# A minibinder against a Methylobacterium DUF6894 domain-containing protein

Target sequence: MRLMARYFFDVHDSQVTTLDEYGAECADRAAVADEALRVLCEIAGDWPQRHLHHGLRVTVRDGSGHIVHAASIQLSAQWLDEDRPATTPSTRTSGIAA

Starting binder sequence: PSAEEIVKEIVKKLVKALKEAFEKGLSTEEVKEILLKVVEEMLNEIDDETKKGIKRFLELFKKSLEKIMNYVNERSIVKAEYLLYMLALR

The predicted pose of the binder on its target:
């Protein structure tokens, strides 16, 4: 049976990288993958608007410093009912003679 | 200095204090008191006009403090640190 090993979950976005100096102990590769996804989901949930147009990525380093796993999350959202004329109402005007 | 520059300075000090307190093995409550003291000390150094300019940061910090402390309690310093950096980027 393999012992718990410590992994470091570094957080990257377009403006800042935060290195994990403490890490977390994981029993196996499935636990590492789960933790990476959990980190992404918790962070994205803190400020969803921040991550709409910029991906959030986690890279996982093992005790030797090698990157052994990576995960990412990208949020997208859009209004589906936006209709806007360019500079005037569309080609139609409301100037119907009464 | 601009409100944005002041917020970035506060956040830098918060991250430094967080890391130092964590390395010393201080309790979650002790870490919280240190973070609050950092903000309080910076507020004492700025005028009322600048305080108005960082009001949104202070509201976000107050609302985020519970999450920050939960991350510290879980020993998830990287998430606490990242959350603090996000406050400067709002």
């Amino acid at each position: 049976m393999r012992l718990m090993a410590r992994y470091f979950f570094d957080v990257h976005d377009s403006q800042v990288t935060t290195l994990d100096e403490y890490g977390a102990e994981c029993a196996d590769r499935a636990a590492v993958a789960d933790e990476a996804l959990r980190v992404l989901c918790e962070i994205a949930g803190d400020w969803p608007q921040r991550h709409l147009h910029h991906g959030l990525r986690v890279t996982v380093r093992d005790g030797s410093g090698h990157i052994v796993h990576a995960a990412s999350i990208q949020l997208s959202a859009q209004w589906l009912d936006e209709d806007r004329p360019a500079t005037t109402p569309s080609t139609r005007t409301s100037g119907i003679a009464a | 200095p601009s409100a944005e520059e002041i917020v970035k300075e506060i956040v830098k000090k918060l991250v430094k204090a967080l890391k130092e307190a964590f390395e010393k093995g201080l309790s979650t409550e002790e870490v919280k008191e240190i973070l609050l003291k950092v903000v309080e000390e910076m507020l004492n150094e700025i005028d009322d006009e600048t305080k108005k300019g960082i009001k949104r940061f202070l509201e976000l910090f107050k609302k985020s403090l519970e999450k920050i402390m939960n991350y510290v309690n879980e020993r998830s310093i990287v998430k606490a640190e990242y959350l603090l950096y996000m406050l400067a980027l709002r």

All structures and outcomes here are computed predictions, and none has been tested by experiment.

## The surface around the target's Trp47

The first candidate combines L60V, M86A and L87R, and its engagement with the target likely remains steady. Binder positions 60 and 86 both lose their hold on the target's Trp47 as their side chains shrink, while Arg87 still lies against it. A new hydrogen bond from the binder's Tyr82 to the target's Arg50 may offset these and other losses. The starting design remains the baseline.

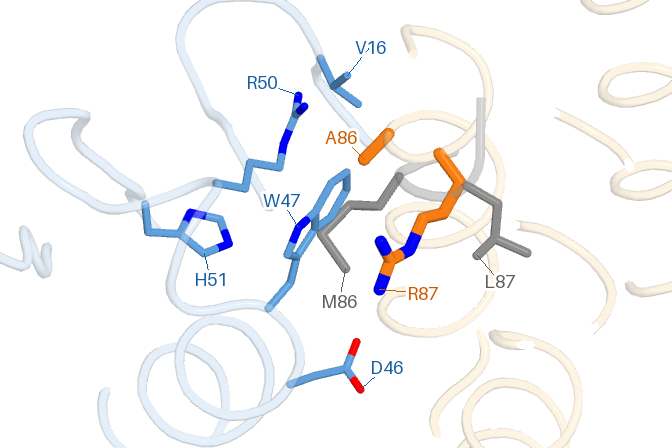
M86A and L87R near the target's Trp47 and Arg50, with old side chains gray, new ones orange and target residues blue. These views use one predicted model apiece and draw its polar contacts as dashes; only those that persist from model to model count as bonds in the text.

Our model suggests that E23D with K67R enhances recognition of the target. In binder helix 1, Glu23 sits near the like charge of the target's Glu21, whereas the shorter Asp23 hydrogen-bonds to and rests against the target's Tyr22. In helix 3, Arg67 keeps the lysine's salt bridge to the target's Asp46 and adds packing. Either swap could be responsible, and both enter the baseline.

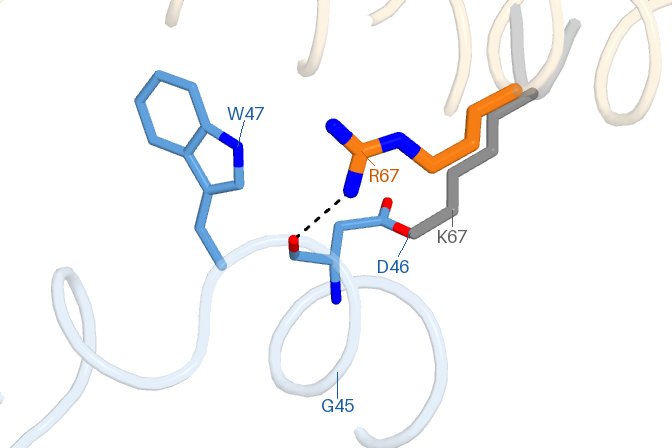
K67R beside the target's Gly45, Asp46 and Trp47.

Put simply, V78T, Y82L and M86R together are predicted to make this binder stick far less tightly. No reliable pose emerges. In the baseline, these helix 4 residues cover much of the site: Val78 meets the target's Thr18 and Asp20, Tyr82 spans Val11 to Ile43, and Met86 lies on Trp47. Removing so much nonpolar surface at once may explain the loss.

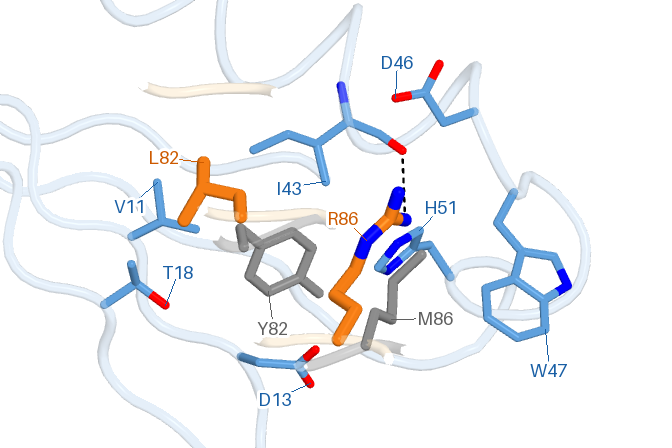
Y82L and M86R among the target's Val11, Asp13, Ile43 and Trp47.

With M86I alone, engagement likely intensifies. Like methionine, isoleucine touches the target's Trp47 and Arg50, though it no longer reaches His51, and the binder's Arg90 now settles on Trp47 too. A less flexible hydrophobic side chain plausibly fits the indole ring well. Ile86 joins the baseline.

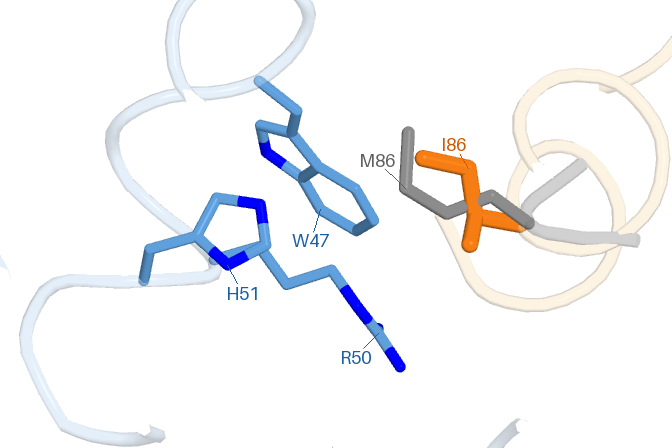
M86I beside the target's Trp47, Arg50 and His51.

## Helix 4 and its neighbours along the strands

Our model suggests that L60D with Y82E hinders recognition. Binder position 60 has no consistent contact before or after. Glu82 hydrogen-bonds to the target's Thr18, but gives up tyrosine's hydrogen bonds to Asp13 and Arg50 and puts a negative charge near Asp13. That trade seems the likelier cost, and neither swap is kept.

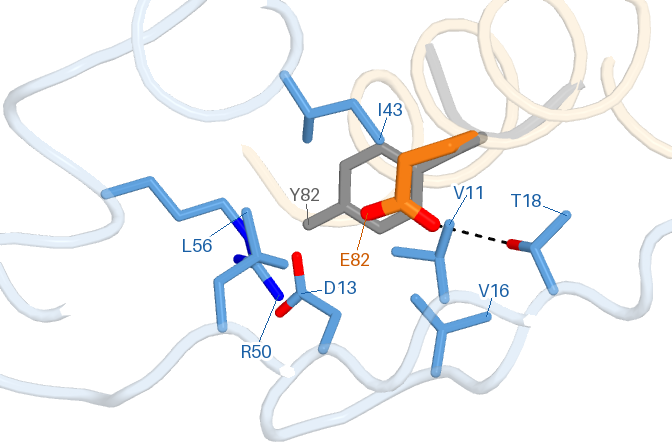
Y82E among the target's Val11, Asp13, Thr18 and Ile43.

L89T is predicted to make the binder stick far less tightly. Leu89, at the end of helix 4, rests on the target's Gln15, while the smaller, more polar threonine only grazes that area. Far away, binder Lys19 loses its salt bridge to the target's Glu21, and binder Asp23 its hydrogen bond to the target's Tyr22, suggesting that the whole interface shifts. Leucine stays.

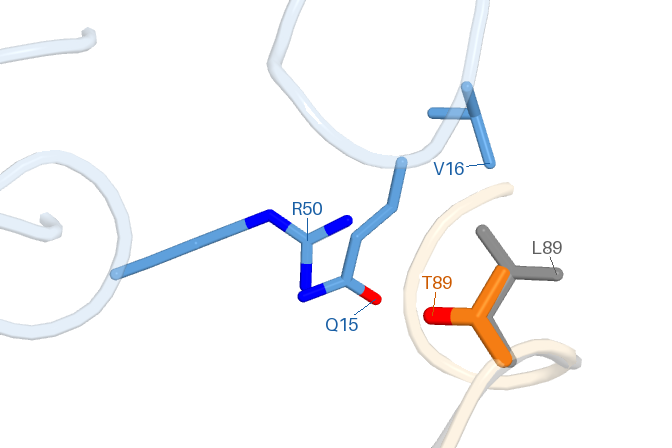
L89T near the target's Gln15, Val16 and Arg50, with the old binder laid onto the new pose.

For the candidate carrying F22Y and Y82E, engagement likely fades sharply. The binder adopts a different pose, in which its new Tyr22 lacks the phenylalanine's steady contact with the target's Tyr22. Glu82 again sits near the target's negative Asp13, and here also loses Ile43. Two weaker candidates now share Y82E, which casts suspicion on it in this baseline.

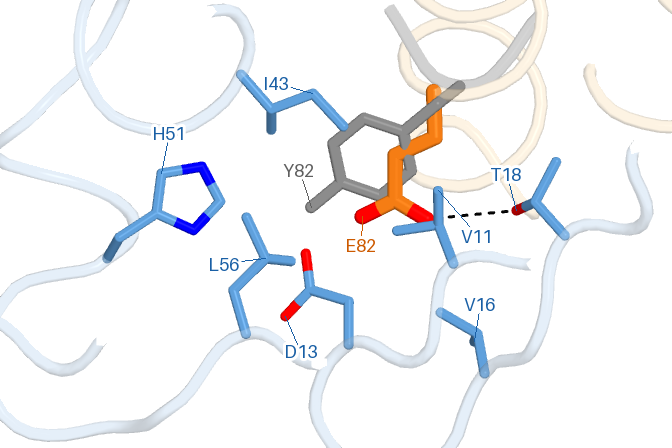
Y82E with the target's Val11, Asp13, Thr18 and Ile43.

Our model suggests that V78L alone greatly hinders recognition. The binder's Val78 fits against the target's Thr18 and Asp20, and with leucine no dependable pose is found. Both side chains are hydrophobic, so the problem is probably shape, with little room for a longer residue.

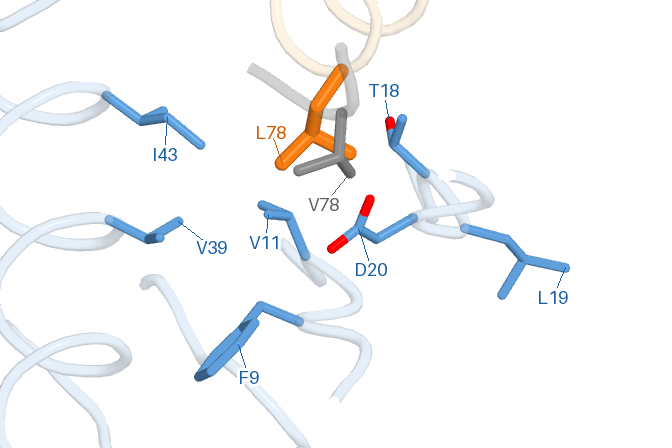
V78L near the target's Phe9, Thr18, Asp20 and Val39.

Y71F with Y85F is expected to loosen binding severely, and the pose becomes uncertain. Each swap removes just a hydroxyl. The binder's Tyr71 hydrogen-bonds to the target's Asp46 and the backbone of Glu42, whereas Tyr85 only packs against Val16 and Thr18. Position 71 is thus the likelier cause, though it is not tested alone. The baseline keeps both tyrosines.

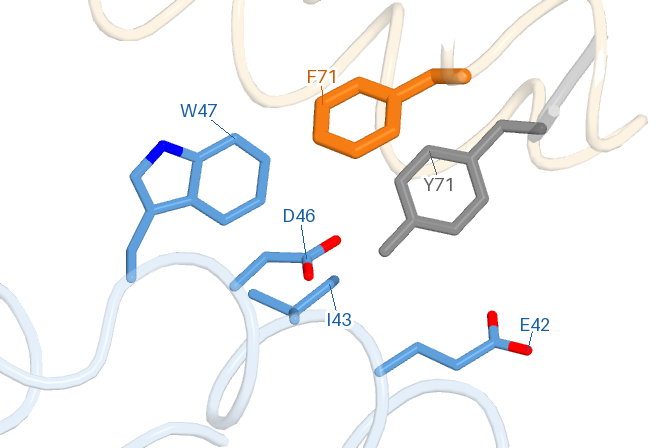
Y71F beside the target's Glu42, Ile43 and Asp46.

## The aromatic and charged edges

With F22Y and L60D paired, engagement likely intensifies. The binder's Tyr22 lies against the target's Tyr22 as phenylalanine did, and Asp60 makes no lasting contact, so the contacts do not explain the gain. Both swaps enter the baseline. Each appeared earlier alongside Y82E, which strengthens the inference that glutamate caused those losses.

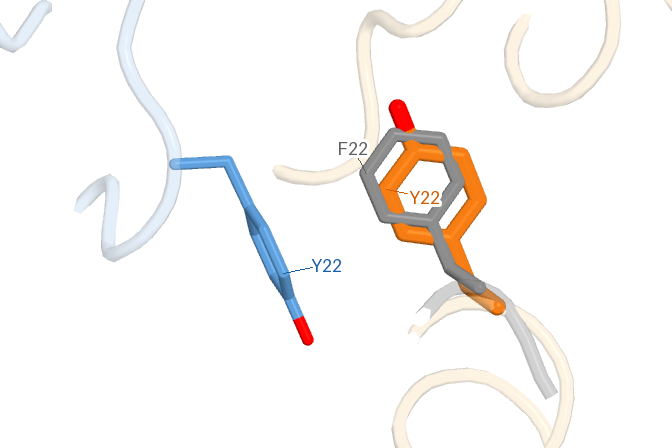
F22Y beside the target's Tyr22.

Our model suggests that R67S with E74R strongly hinders recognition. In binder helix 3, Arg74 turns a like-charge encounter with the target's Glu42 into a salt bridge, but Ser67 scarcely reaches Asp46 and forfeits arginine's bridge there. The two bridges appear not to be interchangeable, and the pair is dropped.

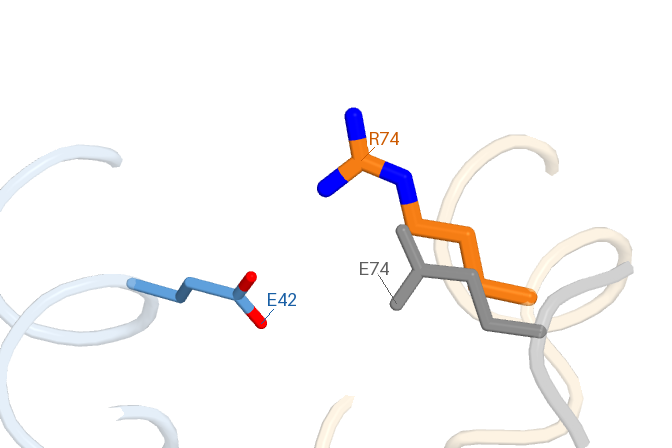
E74R beside the target's Glu42.

## The strand face and the end of helix 4

R75G, Y82E and Y85K together are predicted to make the binder stick more tightly. Binder position 75 lies in a loop and has no stable contact either way. Glu82 still sits near the target's Asp13, but packs on Val11 and Ile43 and hydrogen-bonds to Thr18. Lys85 retains tyrosine's contact with Val16 and adds hydrogen bonds to Thr18 and the Thr17 backbone.

Lysine's positive charge, a helical turn away, may make Glu82 tolerable, although the glycine or the newer baseline could also matter. All three swaps are carried forward.

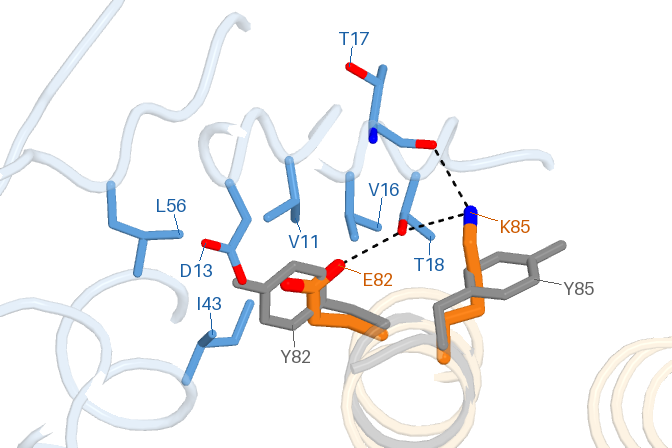
Y82E and Y85K against the target's Asp13, Val16, Thr17 and Thr18.

The L89I variant's engagement likely fades. The binder's Leu89 now only brushes the target, while isoleucine packs on Gln15 and makes a backbone hydrogen bond to Arg50. Binder Asp60 gains a salt bridge to Arg50, but binder Arg56 approaches that same positive charge and Arg90 leaves the target's Trp47. Isoleucine and threonine both branch close to the backbone, which may suit this helix end poorly. Leucine is retained.

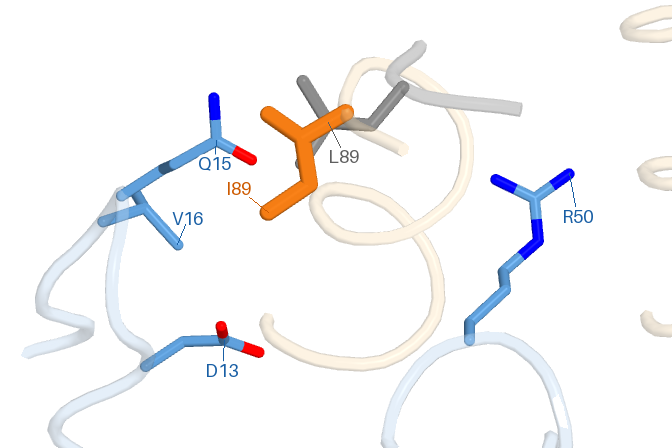
L89I near the target's Gln15, Val16 and Arg50.

## Positions 22 and 81 to 86

Our model suggests that Y22F with E81L greatly hinders recognition. The binder's Phe22 still meets the target's Tyr22, and Leu81 meets Thr18 as glutamate did. Packing is lost between binder Lys19 and target Glu21, and between binder Tyr71 and target Glu42, but this hardly explains so large a drop. Neither swap is adopted.

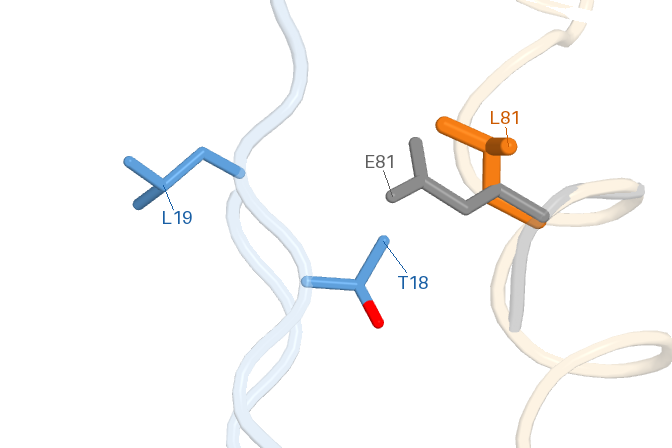
E81L beside the target's Thr18 and Leu19.

Y22L with L83R is also expected to make the binder stick far less tightly. Arg83 touches the target's Asp46 as leucine did, forming no salt bridge despite the opposite charges. Leu22 still reaches the target's Tyr22, but the binder's Lys19 and Asp23 lose packing on Glu21 and Tyr22, respectively. An aromatic ring may help organize this edge, though either swap could be at fault.

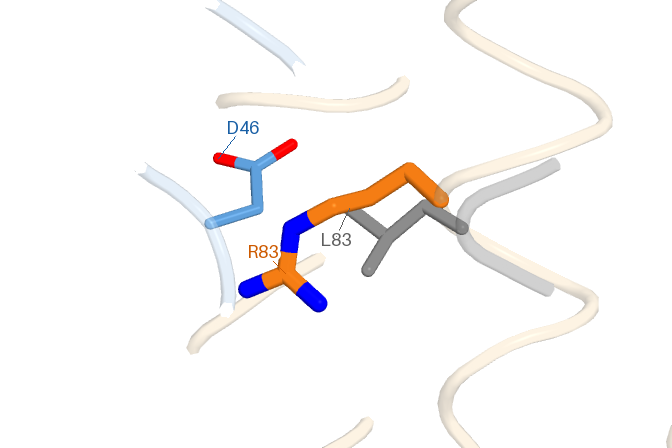
L83R beside the target's Asp46.

With I86K, engagement likely fades. Lysine keeps isoleucine's contact with the target's Trp47, adds Arg50, and hydrogen-bonds to His51 and the Ile43 backbone. Partly burying a positive charge beside Arg50 may cost more than these bonds return. The baseline keeps Ile86.

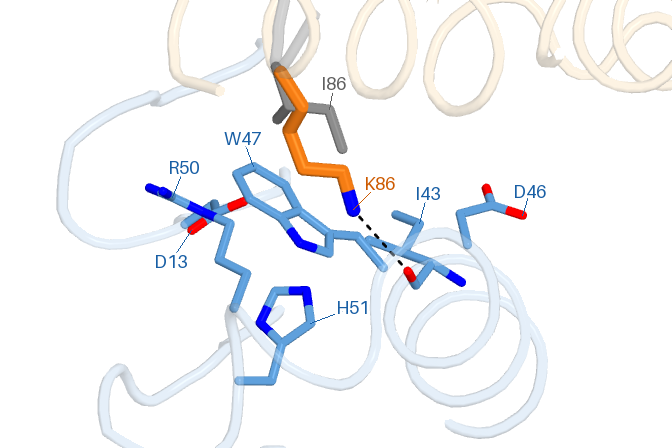
I86K among the target's Ile43, Trp47, Arg50 and His51.

Our model suggests that L83F with K85L strongly hinders recognition. Phe83 extends leucine's contact from the target's Asp46 to Trp47, but Leu85 cannot make lysine's hydrogen bonds to Thr17 and Thr18. The binder's Glu82 also slips off Val11 and Asp13, consistent with a partnership between positions 82 and 85. The pair is set aside.

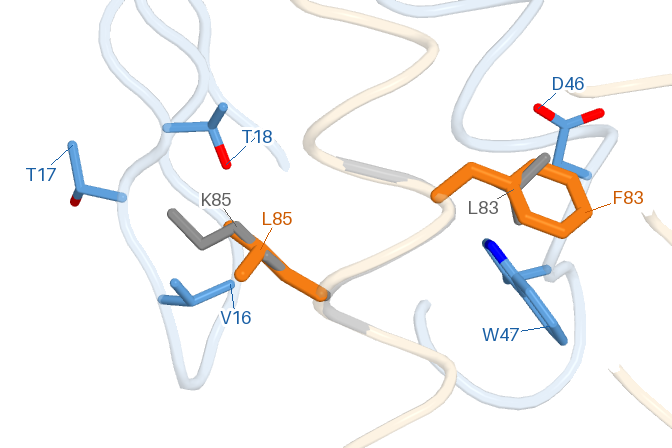
K85L and L83F near the target's Thr17, Thr18, Asp46 and Trp47.

## The face of the target's helix

Put simply, Y71E, K79G and R90H together are predicted to make binding far weaker, leaving no trustworthy pose. In the baseline, binder Tyr71 hydrogen-bonds to the target's Glu42 and Asp46, Lys79 lies across Val39 and Ile43 while bridging to Glu42, and Arg90 rests on Trp47. Adding an acid and removing a base beside this acidic helix probably hurts, and glycine may destabilize helix 4. The baseline stands.

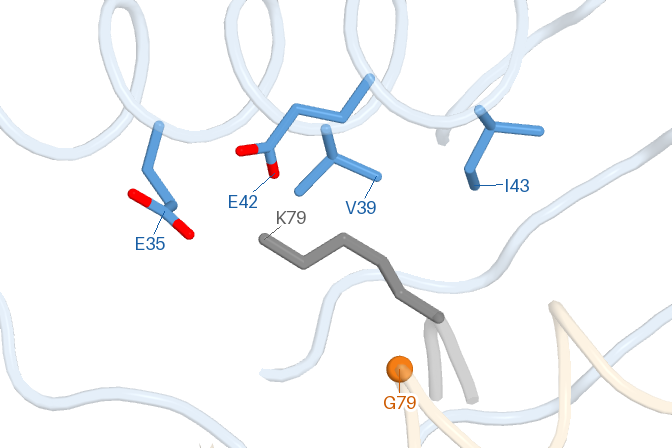
K79G near the target's Val39, Glu42 and Ile43, with the variant laid onto the earlier design's pose.

## The interface as a whole

The best design carries F22Y, E23D, L60D, K67R, R75G, Y82E, Y85K and M86I. It is predicted to bind far better than the starting design, with a confidently modelled interface.

Final binder sequence: PSAEEIVKEIVKKLVKALKEAYDKGLSTEEVKEILLKVVEEMLNEIDDETKKGIKRFLEDFKKSLERIMNYVNEGSIVKAEELLKILALR

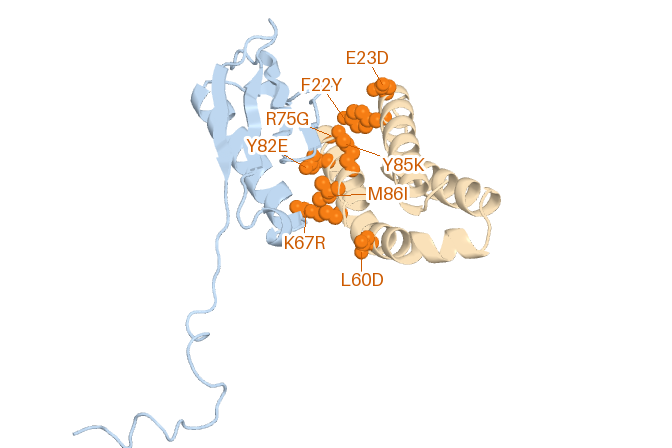
The final complex, with the target pale blue, the binder pale orange and side chains that differ from the start as orange spheres.

The predictions favor a binder whose helix 4 carries the interface. They prefer compact Val78 against the target's Thr18 and Asp20, hydrophobic Ile86 on Trp47, and leucine at 89. Along the strands, binder position 82 can be tyrosine, or glutamate in a design that also has Lys85 bonding to the target's Thr17 and Thr18.

Facing the target's acidic Glu42 and Asp46, the favored binder residues are positive or hydrogen-bond donors: Arg67, Tyr71 and Lys79. Around the target's Glu21 and Tyr22, they are Lys19, an aromatic residue at 22 and Asp23. Most of these preferences rest on combined swaps or retained contacts, so they are less certain than those at 78, 86 and 89.

The predictions argue against lengthening position 78, placing a positive charge at 86, putting threonine or isoleucine at 89, and introducing Glu82 without its accompanying swaps. They also discourage trading established hydrogen bonds or salt bridges for new contacts, since extra contacts often accompany weaker predicted binding.